# Editing a minibinder against secondary thiamine-phosphate synthase enzyme

Target sequence: MTAVTVTGTATVVTDRIYFHTKGNADMVNLTADVRRIVKETGLSSGAVTVFFPGATGAVTTLEFEPGVVQDFANLFDRIISPTEHYEHNVTHPDVNGHAHVRAGLLGPSLVVPFEEGELCLGRWQEICFVCFDNRPRERTVVVQALGVR

Starting binder: MIEMIYIDNDELLYKELNEEEVKEKLEILKKKGIKKVYLFKDGYTFKLEFDEKTGEFVVVMAMPDDDDNQ

The two are predicted to dock like this:
Amino acid sequence: MTAVTVTGTATVVTDRIYFHTKGNADMVNLTADVRRIVKETGLSSGAVTVFFPGATGAVTTLEFEPGVVQDFANLFDRIISPTEHYEHNVTHPDVNGHAHVRAGLLGPSLVVPFEEGELCLGRWQEICFVCFDNRPRERTVVVQALGVR
Amino acid sequence: MIEMIYIDNDELLYKELNEEEVKEKLEILKKKGIKKVYLFKDGYTFKLEFDEKTGEFVVVMAMPDDDDNQ
């Protein structure tokens, strides 16, 4: 097994995914959009960053099937309950302290390598946005590829 | 349209209501002993608390809805 080296001019391409979330642990599969964006760049090898520029959502990878989605939602309800006391809720009338804490714990971003224009994802691995806020929202995720042609 | 959030039986609930439905819902929640209700209307979020002396929900906090918390 031999490492693959690709050289060229470093190129950065930034695009965005726009989507709607229903609130309350809504999960959105972003893999198809990220794959499309990377293909559209014309870059052969590099890395793509998927970043949520907000405070009440996160980006991770999961097997995107109903059981795992439910287990993941149940976990957050158990460890960072929407109904617990949060200091955020004392000074803000939006009652979403759990959303901020969950977002901070899980994180706003991930990076996926790509080769020959293909994401290096595992067979069952999907890029997912997780909404932690209580209300329906229009969301934007930044997708930035850095690579070579 | 007005969005309402409250906690009942250890569950955070979300409703979309018109003005009349909000008034009706507040009476129901009052009878259930719910003490805190949150309303979103016209780009503002309102925290309402039940006032034991008057028997009514009163606004105790209001702020513009800050969309950069998305």
């Amino acid at each position: 097994m031999t490492a693959v080296t690709v050289t060229g001019t470093a190129t950065v391409v930034t695009d965005r995914i726009y989507f709607h979330t229903k609130g309350n642990a809504d999960m959105v599969n972003l893999t198809a959009d990220v794959r499309r964006i990377v293909k559209e760049t014309g870059l052969s090898s590099g890395a793509v960053t998927v970043f949520f520029p907000g405070a009440t959502g996160a980006v991770t990878t999961l097997e995107f099937e109903p059981g795992v989605v439910q287990d993941f939602a149940n976990l957050f309800d158990r460890i960072i309950s929407p109904t617990e006391h949060y200091e955020h809720n004392v000074t803000h009338p939006d009652v979403n302290g759990h959303a901020h804490v969950r977002a901070g714990l899980l994180g706003p971003s991930l990076v996926v390598p790509f080769e020959e224009g293909e994401l290096c994802l595992g067979r069952w691995q999907e890029i997912c946005f997780v909404c932690f806020d209580n209300r329906p929202r229009e969301r934007t995720v930044v997708v930035q590829a850095l690579g070579v042609r | 349209m007005i969005e309402m959030i409250y906690i009942d039986n250890d569950e955070l609930l979300y409703k979309e209501l018109n003005e009349e439905e909000v008034k009706e819902k507040l009476e129901i929640l009052k009878k259930k002993g719910i003490k805190k209700v949150y309303l979103f209307k016209d780009g503002y979020t309102f925290k309402l608390e039940f006032d034991e002396k008057t028997g009514e929900f009163v606004v105790v906090m209001a702020m513009p809805d800050d969309d950069d918390n998305q």

All structures and binding effects here are computed, not measured.

## Ile5Trp and Met63Thr

The binder's Ile5, on strand 1, packs against target Val95 and Asn134, while Met63, on strand 5, meets target His92 and Pro93. Replacing both is predicted to be very harmful. No reliable pose emerges, so crowding by tryptophan and lost reach with threonine remain only possibilities.

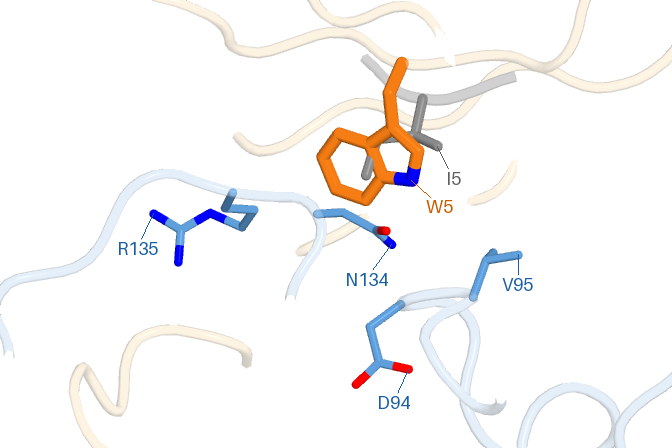
Ile5Trp near target Val95 and Asn134, with the old side chain gray, the new orange and target residues blue. Each close-up shows one of several predicted models, with close polar atoms joined by dashes; the text goes by what most predictions agree on, which may be fewer bonds.

## Leu12Met and Thr45Asn

Leu12, on strand 2, touches target Pro82 and Asn134; Thr45, on strand 4, touches target Pro93 and Asp94. This mutant outperforms the start in silico and becomes the running best. Met12 adds target Val95 and His98, while Asn45 keeps only Pro93. Methionine's longer, flexible chain may explain the gain, although neither edit is tested alone.

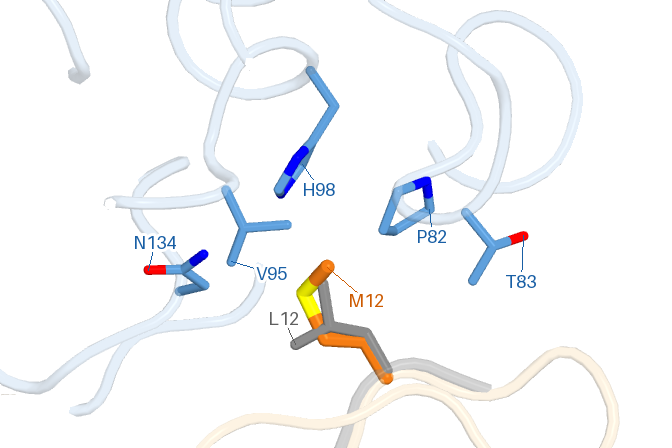
Leu12Met near target Pro82, Val95, His98 and Asn134.

## Phe40Asn, Asn45Ser and Met61His

Phe40, on strand 3, lies against target Asp94 and Arg135, Asn45 against Pro93, and Met61, on strand 5, along target Thr91, His92 and Pro93. Predicted affinity decreases. Ser45 retains its contact, but Asn40 loses Asp94 and His61 loses His92, suggesting that these polar replacements cover the surface less well.

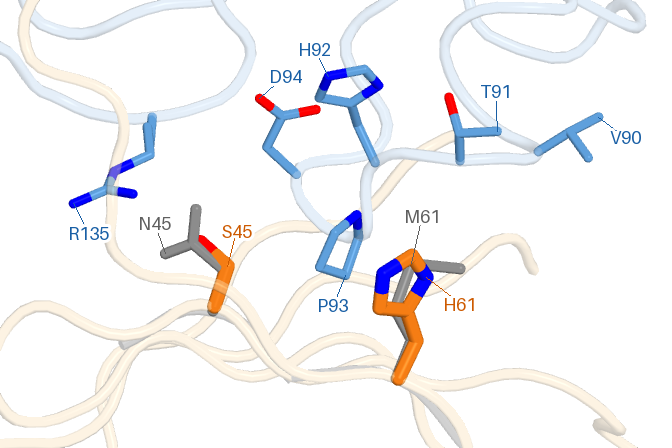
Met61His and Asn45Ser beside target Thr91 to Asp94.

## Leu26Met and Asn69Ser

Leu26, in the binder's helix, has no lasting target contact, and Asn69, in its tail, only grazes target Phe52 to Ala55 and Thr140. The pair is predicted to be harmless but no improvement, and is not kept. Ser69 gains a backbone hydrogen bond with target Thr56 as the binder's Gln70 loses one, perhaps an even trade.

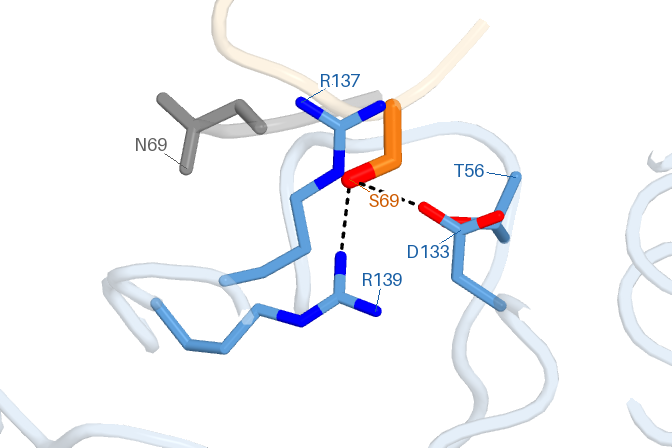
Asn69Ser near target Thr56, with the old binder overlaid on the new pose.

## Ile7Thr and Asp10Leu

Ile7, on strand 1, packs against target Thr83, to which Asp10, in the following loop, hydrogen-bonds. The mutant comes out far behind in the prediction. Thr7 loses contact, and Leu10 touches Thr83 but has no side-chain group for hydrogen bonding. The binder's Glu3 and Ile5 also lose contacts, suggesting that the whole strand loosens.

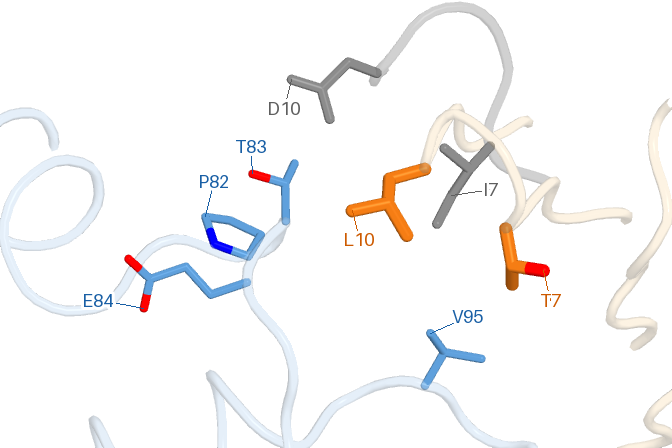
Asp10Leu and Ile7Thr near target Thr83, with the old binder overlaid on the new pose.

## Ile5Phe and Met12Leu

Ile5 contacts target Val95, Asn134 and Arg135; Met12 spans target Pro82, Val95, His98 and Asn134. The result is a poorer predicted binder. Phe5 finds no new partners and Leu12 keeps only Pro82, consistent with methionine's reach being useful.

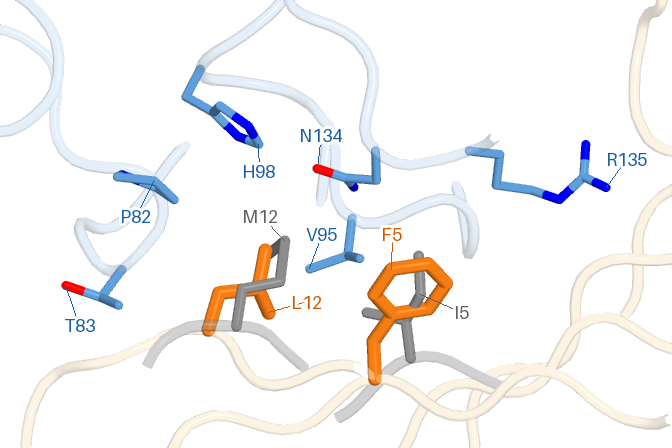
Met12Leu and Ile5Phe near target Pro82, Val95, His98 and Asn134.

## Glu3Tyr, Ile5Asn and Glu11Lys

On strand 1, Glu3 forms a salt bridge with target Arg135, and Ile5 touches Val95, Asn134 and Arg135. Glu11, on strand 2, just brushes target Thr83. Predicted affinity increases, and all three edits enter the running best.

Tyr3 packs against target Arg135 and Pro136, Asn5 keeps only Asn134, and Lys11 stays peripheral. The binder's Tyr14 gains target Gly23 and Asn24, although it and Met12 shed other contacts. An aromatic face against arginine and proline may outweigh the salt bridge, but the credit cannot be divided.

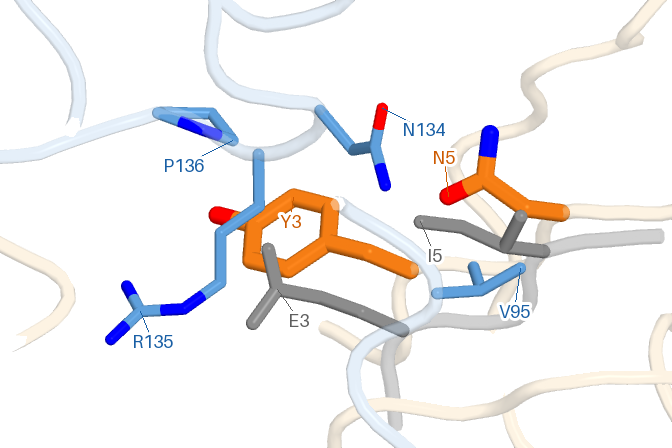
Ile5Asn and Glu3Tyr near target Asn134, Arg135 and Pro136.

## Tyr14Met, Asp68Gly and Gln70Met

Tyr14, on strand 2, rests on target Gly23, Asn24 and Asn134. In the tail, Asp68 has no steady partner, while Gln70 makes backbone hydrogen bonds with target Ala55, Thr56 and Arg139. This mutant underperforms in silico. Met14 and Gly68 hardly reach the target, and Met70 bonds to the backbone of target Pro53 instead. Losing the ring or rearranging the tail could be responsible.

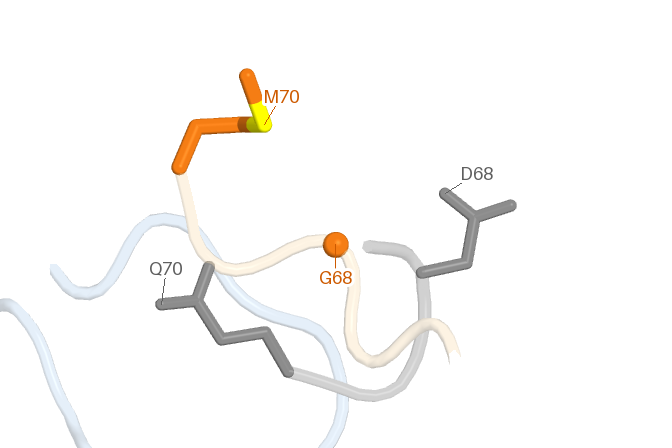
Gln70Met and Asp68Gly, with the old binder overlaid on the new pose and no target residue near enough to draw.

## Met12Leu, Asn45Thr and Met61Leu

Met12 touches target Pro82 and Val95, Asn45 touches Pro93 and Asp94, and Met61 covers Thr91 to Pro93. Predicted affinity falls sharply. The replacements keep all these partners, and although the binder's Tyr14 leaves target Gly23 and Asn24, contacts form elsewhere. The contacts do not explain so large a drop.

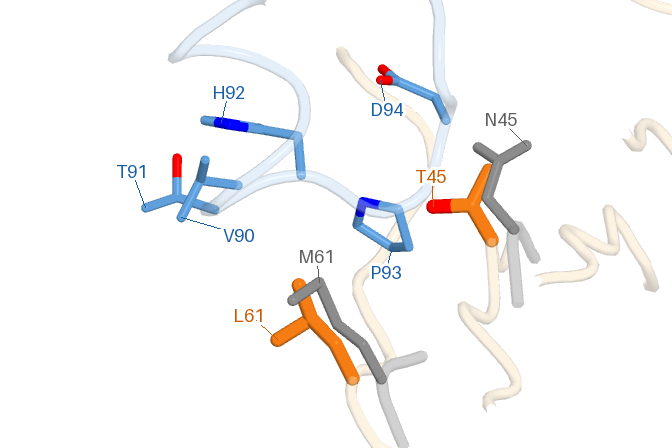
Met61Leu and Asn45Thr beside target Thr91 to Asp94.

## Tyr3Glu and Phe40His

Tyr3 and Phe40 both lean on target Arg135, with Tyr3 also reaching Pro136. These edits are predicted to be harmful. His40 still meets Arg135 and Glu3 restores the salt bridge, but Pro136 is released, and the binder's Met12 and Tyr14 lose packing partners. Broad, less polar rings may suit this arginine better than an opposite charge.

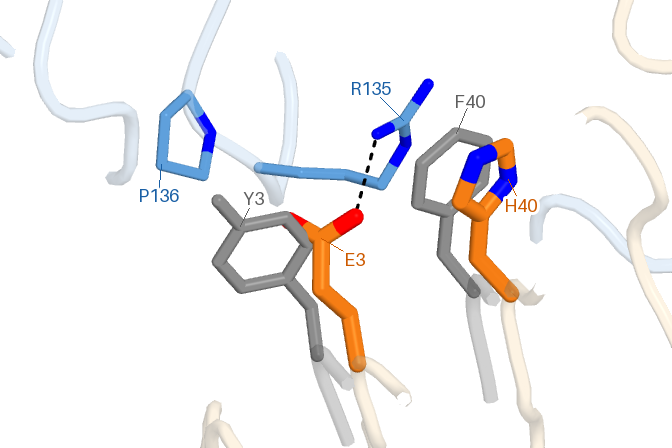
Tyr3Glu and Phe40His near target Arg135 and Pro136.

## Ile7Met, Asp10Thr and Phe40His

Ile7 packs on target Thr83, Asp10 hydrogen-bonds to it, and Phe40 meets target Arg135. The mutant is a much poorer predicted binder. Met7 preserves its contact and His40 even adds a hydrogen bond to Arg135, but Thr10 scarcely reaches Thr83. Losing the aspartate is a plausible cause.

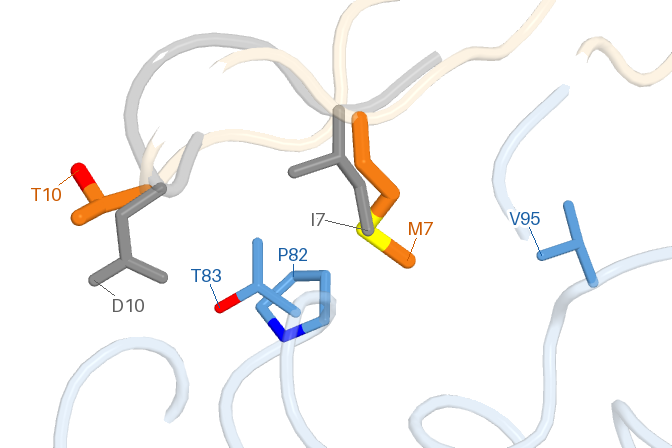
Ile7Met and Asp10Thr near target Pro82, Thr83 and Val95.

## Lys11Glu, Asp68Glu and Gln70Asp

Lys11 brushes target Thr83, Asp68 is unengaged, and Gln70 ties the tail to target Ala55, Thr56 and Arg139. The mutant underperforms badly in silico. Glu11 remains marginal and Asp70 detaches. Glu68 packs on Ala55 and Thr56 and hydrogen-bonds to the Thr56 backbone, but approaches target Asp133. Charge repulsion and the lost Gln70 bonds probably outweigh that gain.

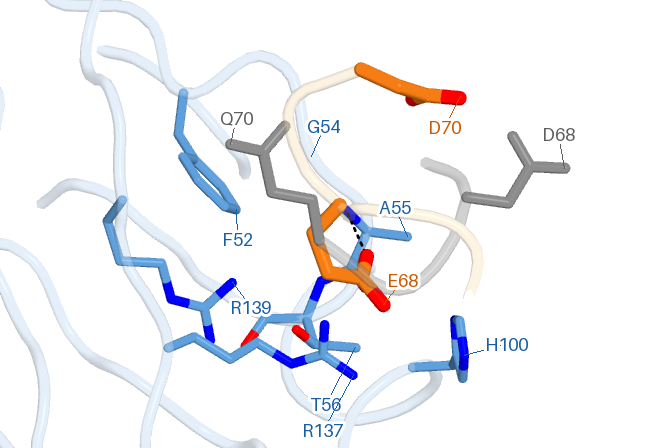
Gln70Asp and Asp68Glu near target Ala55, Thr56 and Arg139, with the old binder overlaid on the new pose.

## Asn45Ala and Met61His

Asn45 sits against target Pro93 and Asp94, and Met61 along Thr91 to Pro93. Predicted affinity decreases steeply. Ala45 keeps both partners, whereas His61 again misses His92. Methionine may mould itself to this stretch better than histidine or leucine, although every edit at 61 accompanies one at 45.

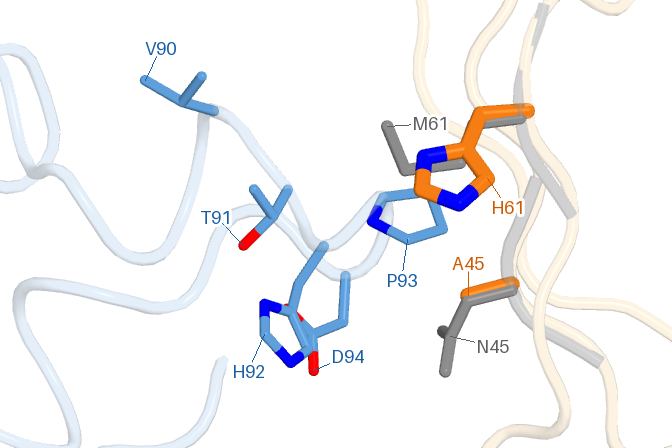
Met61His and Asn45Ala beside target Thr91 to Asp94.

## Asp10Thr and Glu16Ser

Asp10 hydrogen-bonds to target Thr83, while Glu16, on strand 2, only skims target Pro136. The pair comes out far behind in the prediction. Thr10 barely meets Thr83, and Ser16 loses contact. Since Glu16 had little contact to lose, suspicion again falls on removing Asp10.

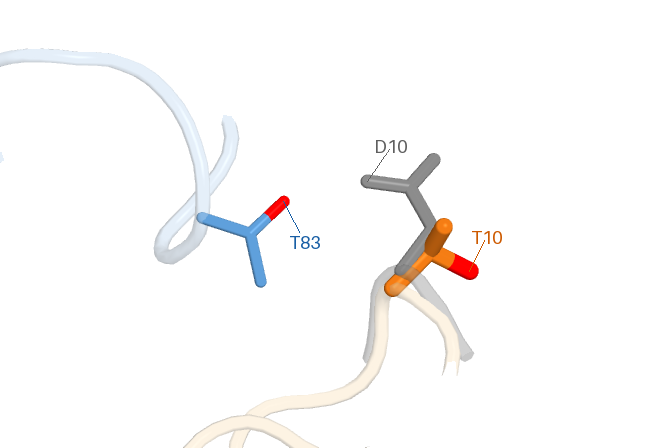
Asp10Thr beside target Thr83.

## Asn5Gln, Ala62Leu and Asp65Lys

Asn5 packs against target Asn134, and Ala62, on strand 5, grazes target Pro93. Asp65, in the tail, forms salt bridges with target Arg135 and Arg137. This combination is predicted to be very harmful, and no dependable pose is found. Lysine facing arginines is a likely source of repulsion, though added bulk at 5 or 62 could contribute.

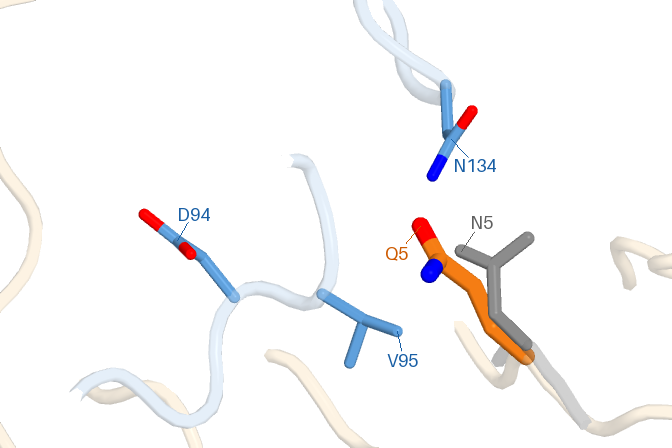
Asn5Gln near target Asp94, Val95 and Asn134.

## Ile7Phe and Phe46Met

Ile7 touches target Thr83, and Phe46, on strand 4, makes only glancing contact with target Pro93. The mutant is a better predicted binder, and both edits are kept. Phe7 bridges Thr83 and target Val95, while Met46 stays marginal, so the larger ring is the likelier contributor. The binder's Met12 trades Val95 for target His98, and Asn69 gains packing on target Arg139 and Thr140. Asp10 loses its hydrogen bond, so its apparent value may not rest on that bond alone.

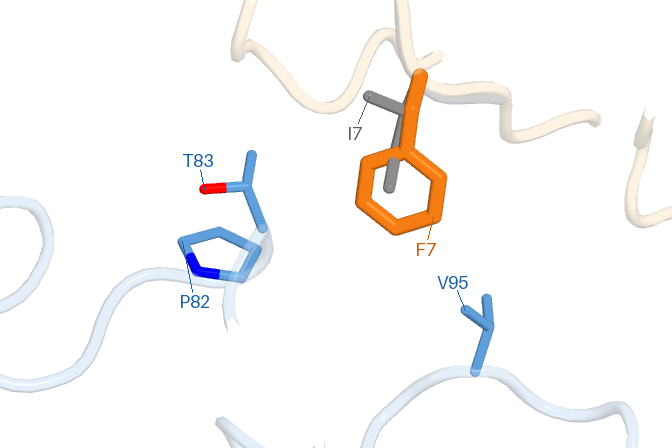
Ile7Phe near target Pro82, Thr83 and Val95.

## The final design

The overall best carries Glu3Tyr, Ile5Asn, Ile7Phe, Glu11Lys, Leu12Met, Thr45Asn and Phe46Met. It far outperforms the start in silico, with a confidently modelled interface.

Final sequence: MIYMNYFDNDKMLYKELNEEEVKEKLEILKKKGIKKVYLFKDGYNMKLEFDEKTGEFVVVMAMPDDDDNQ

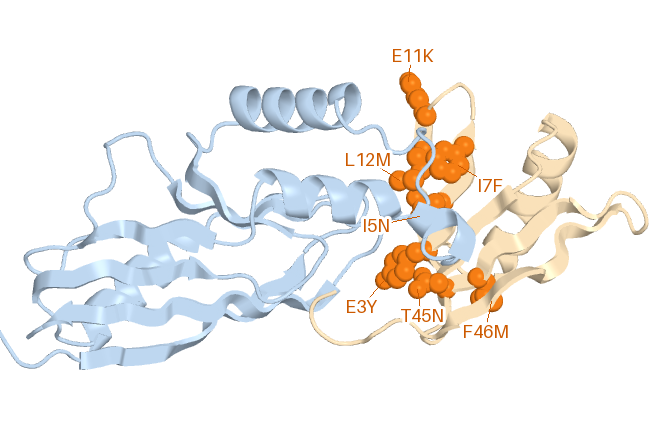
The final complex, with the target pale blue, the binder pale orange and changed side chains as orange spheres.

## What this target wants

The predictions favor a binder sheet that lays aromatic and flexible nonpolar side chains over the target's loops, although grouped edits make each preference an inference. Binder Tyr3 and Phe40 cover target Arg135, and Tyr14 covers Gly23 and Asn24. Binder Phe7, Met12 and Tyr38 share the patch formed by target Pro82, Thr83, Val95 and His98. Target Pro93 is surrounded by binder Asn45, Lys47, Met61 and Met63.

Polar residues are favored at particular binder positions: a compact Asn5 by target Asn134, Asp10 near Thr83, Asp65 facing Arg135 and Arg137, and Gln70 hydrogen-bonded to Thr56.

The predictions discourage large rings at binder position 5, a return to leucine at 12, polar replacements at 40, and removal of Asp10 or Met61. They also argue against positive charge at 65 and an acidic side chain reaching toward target Asp133.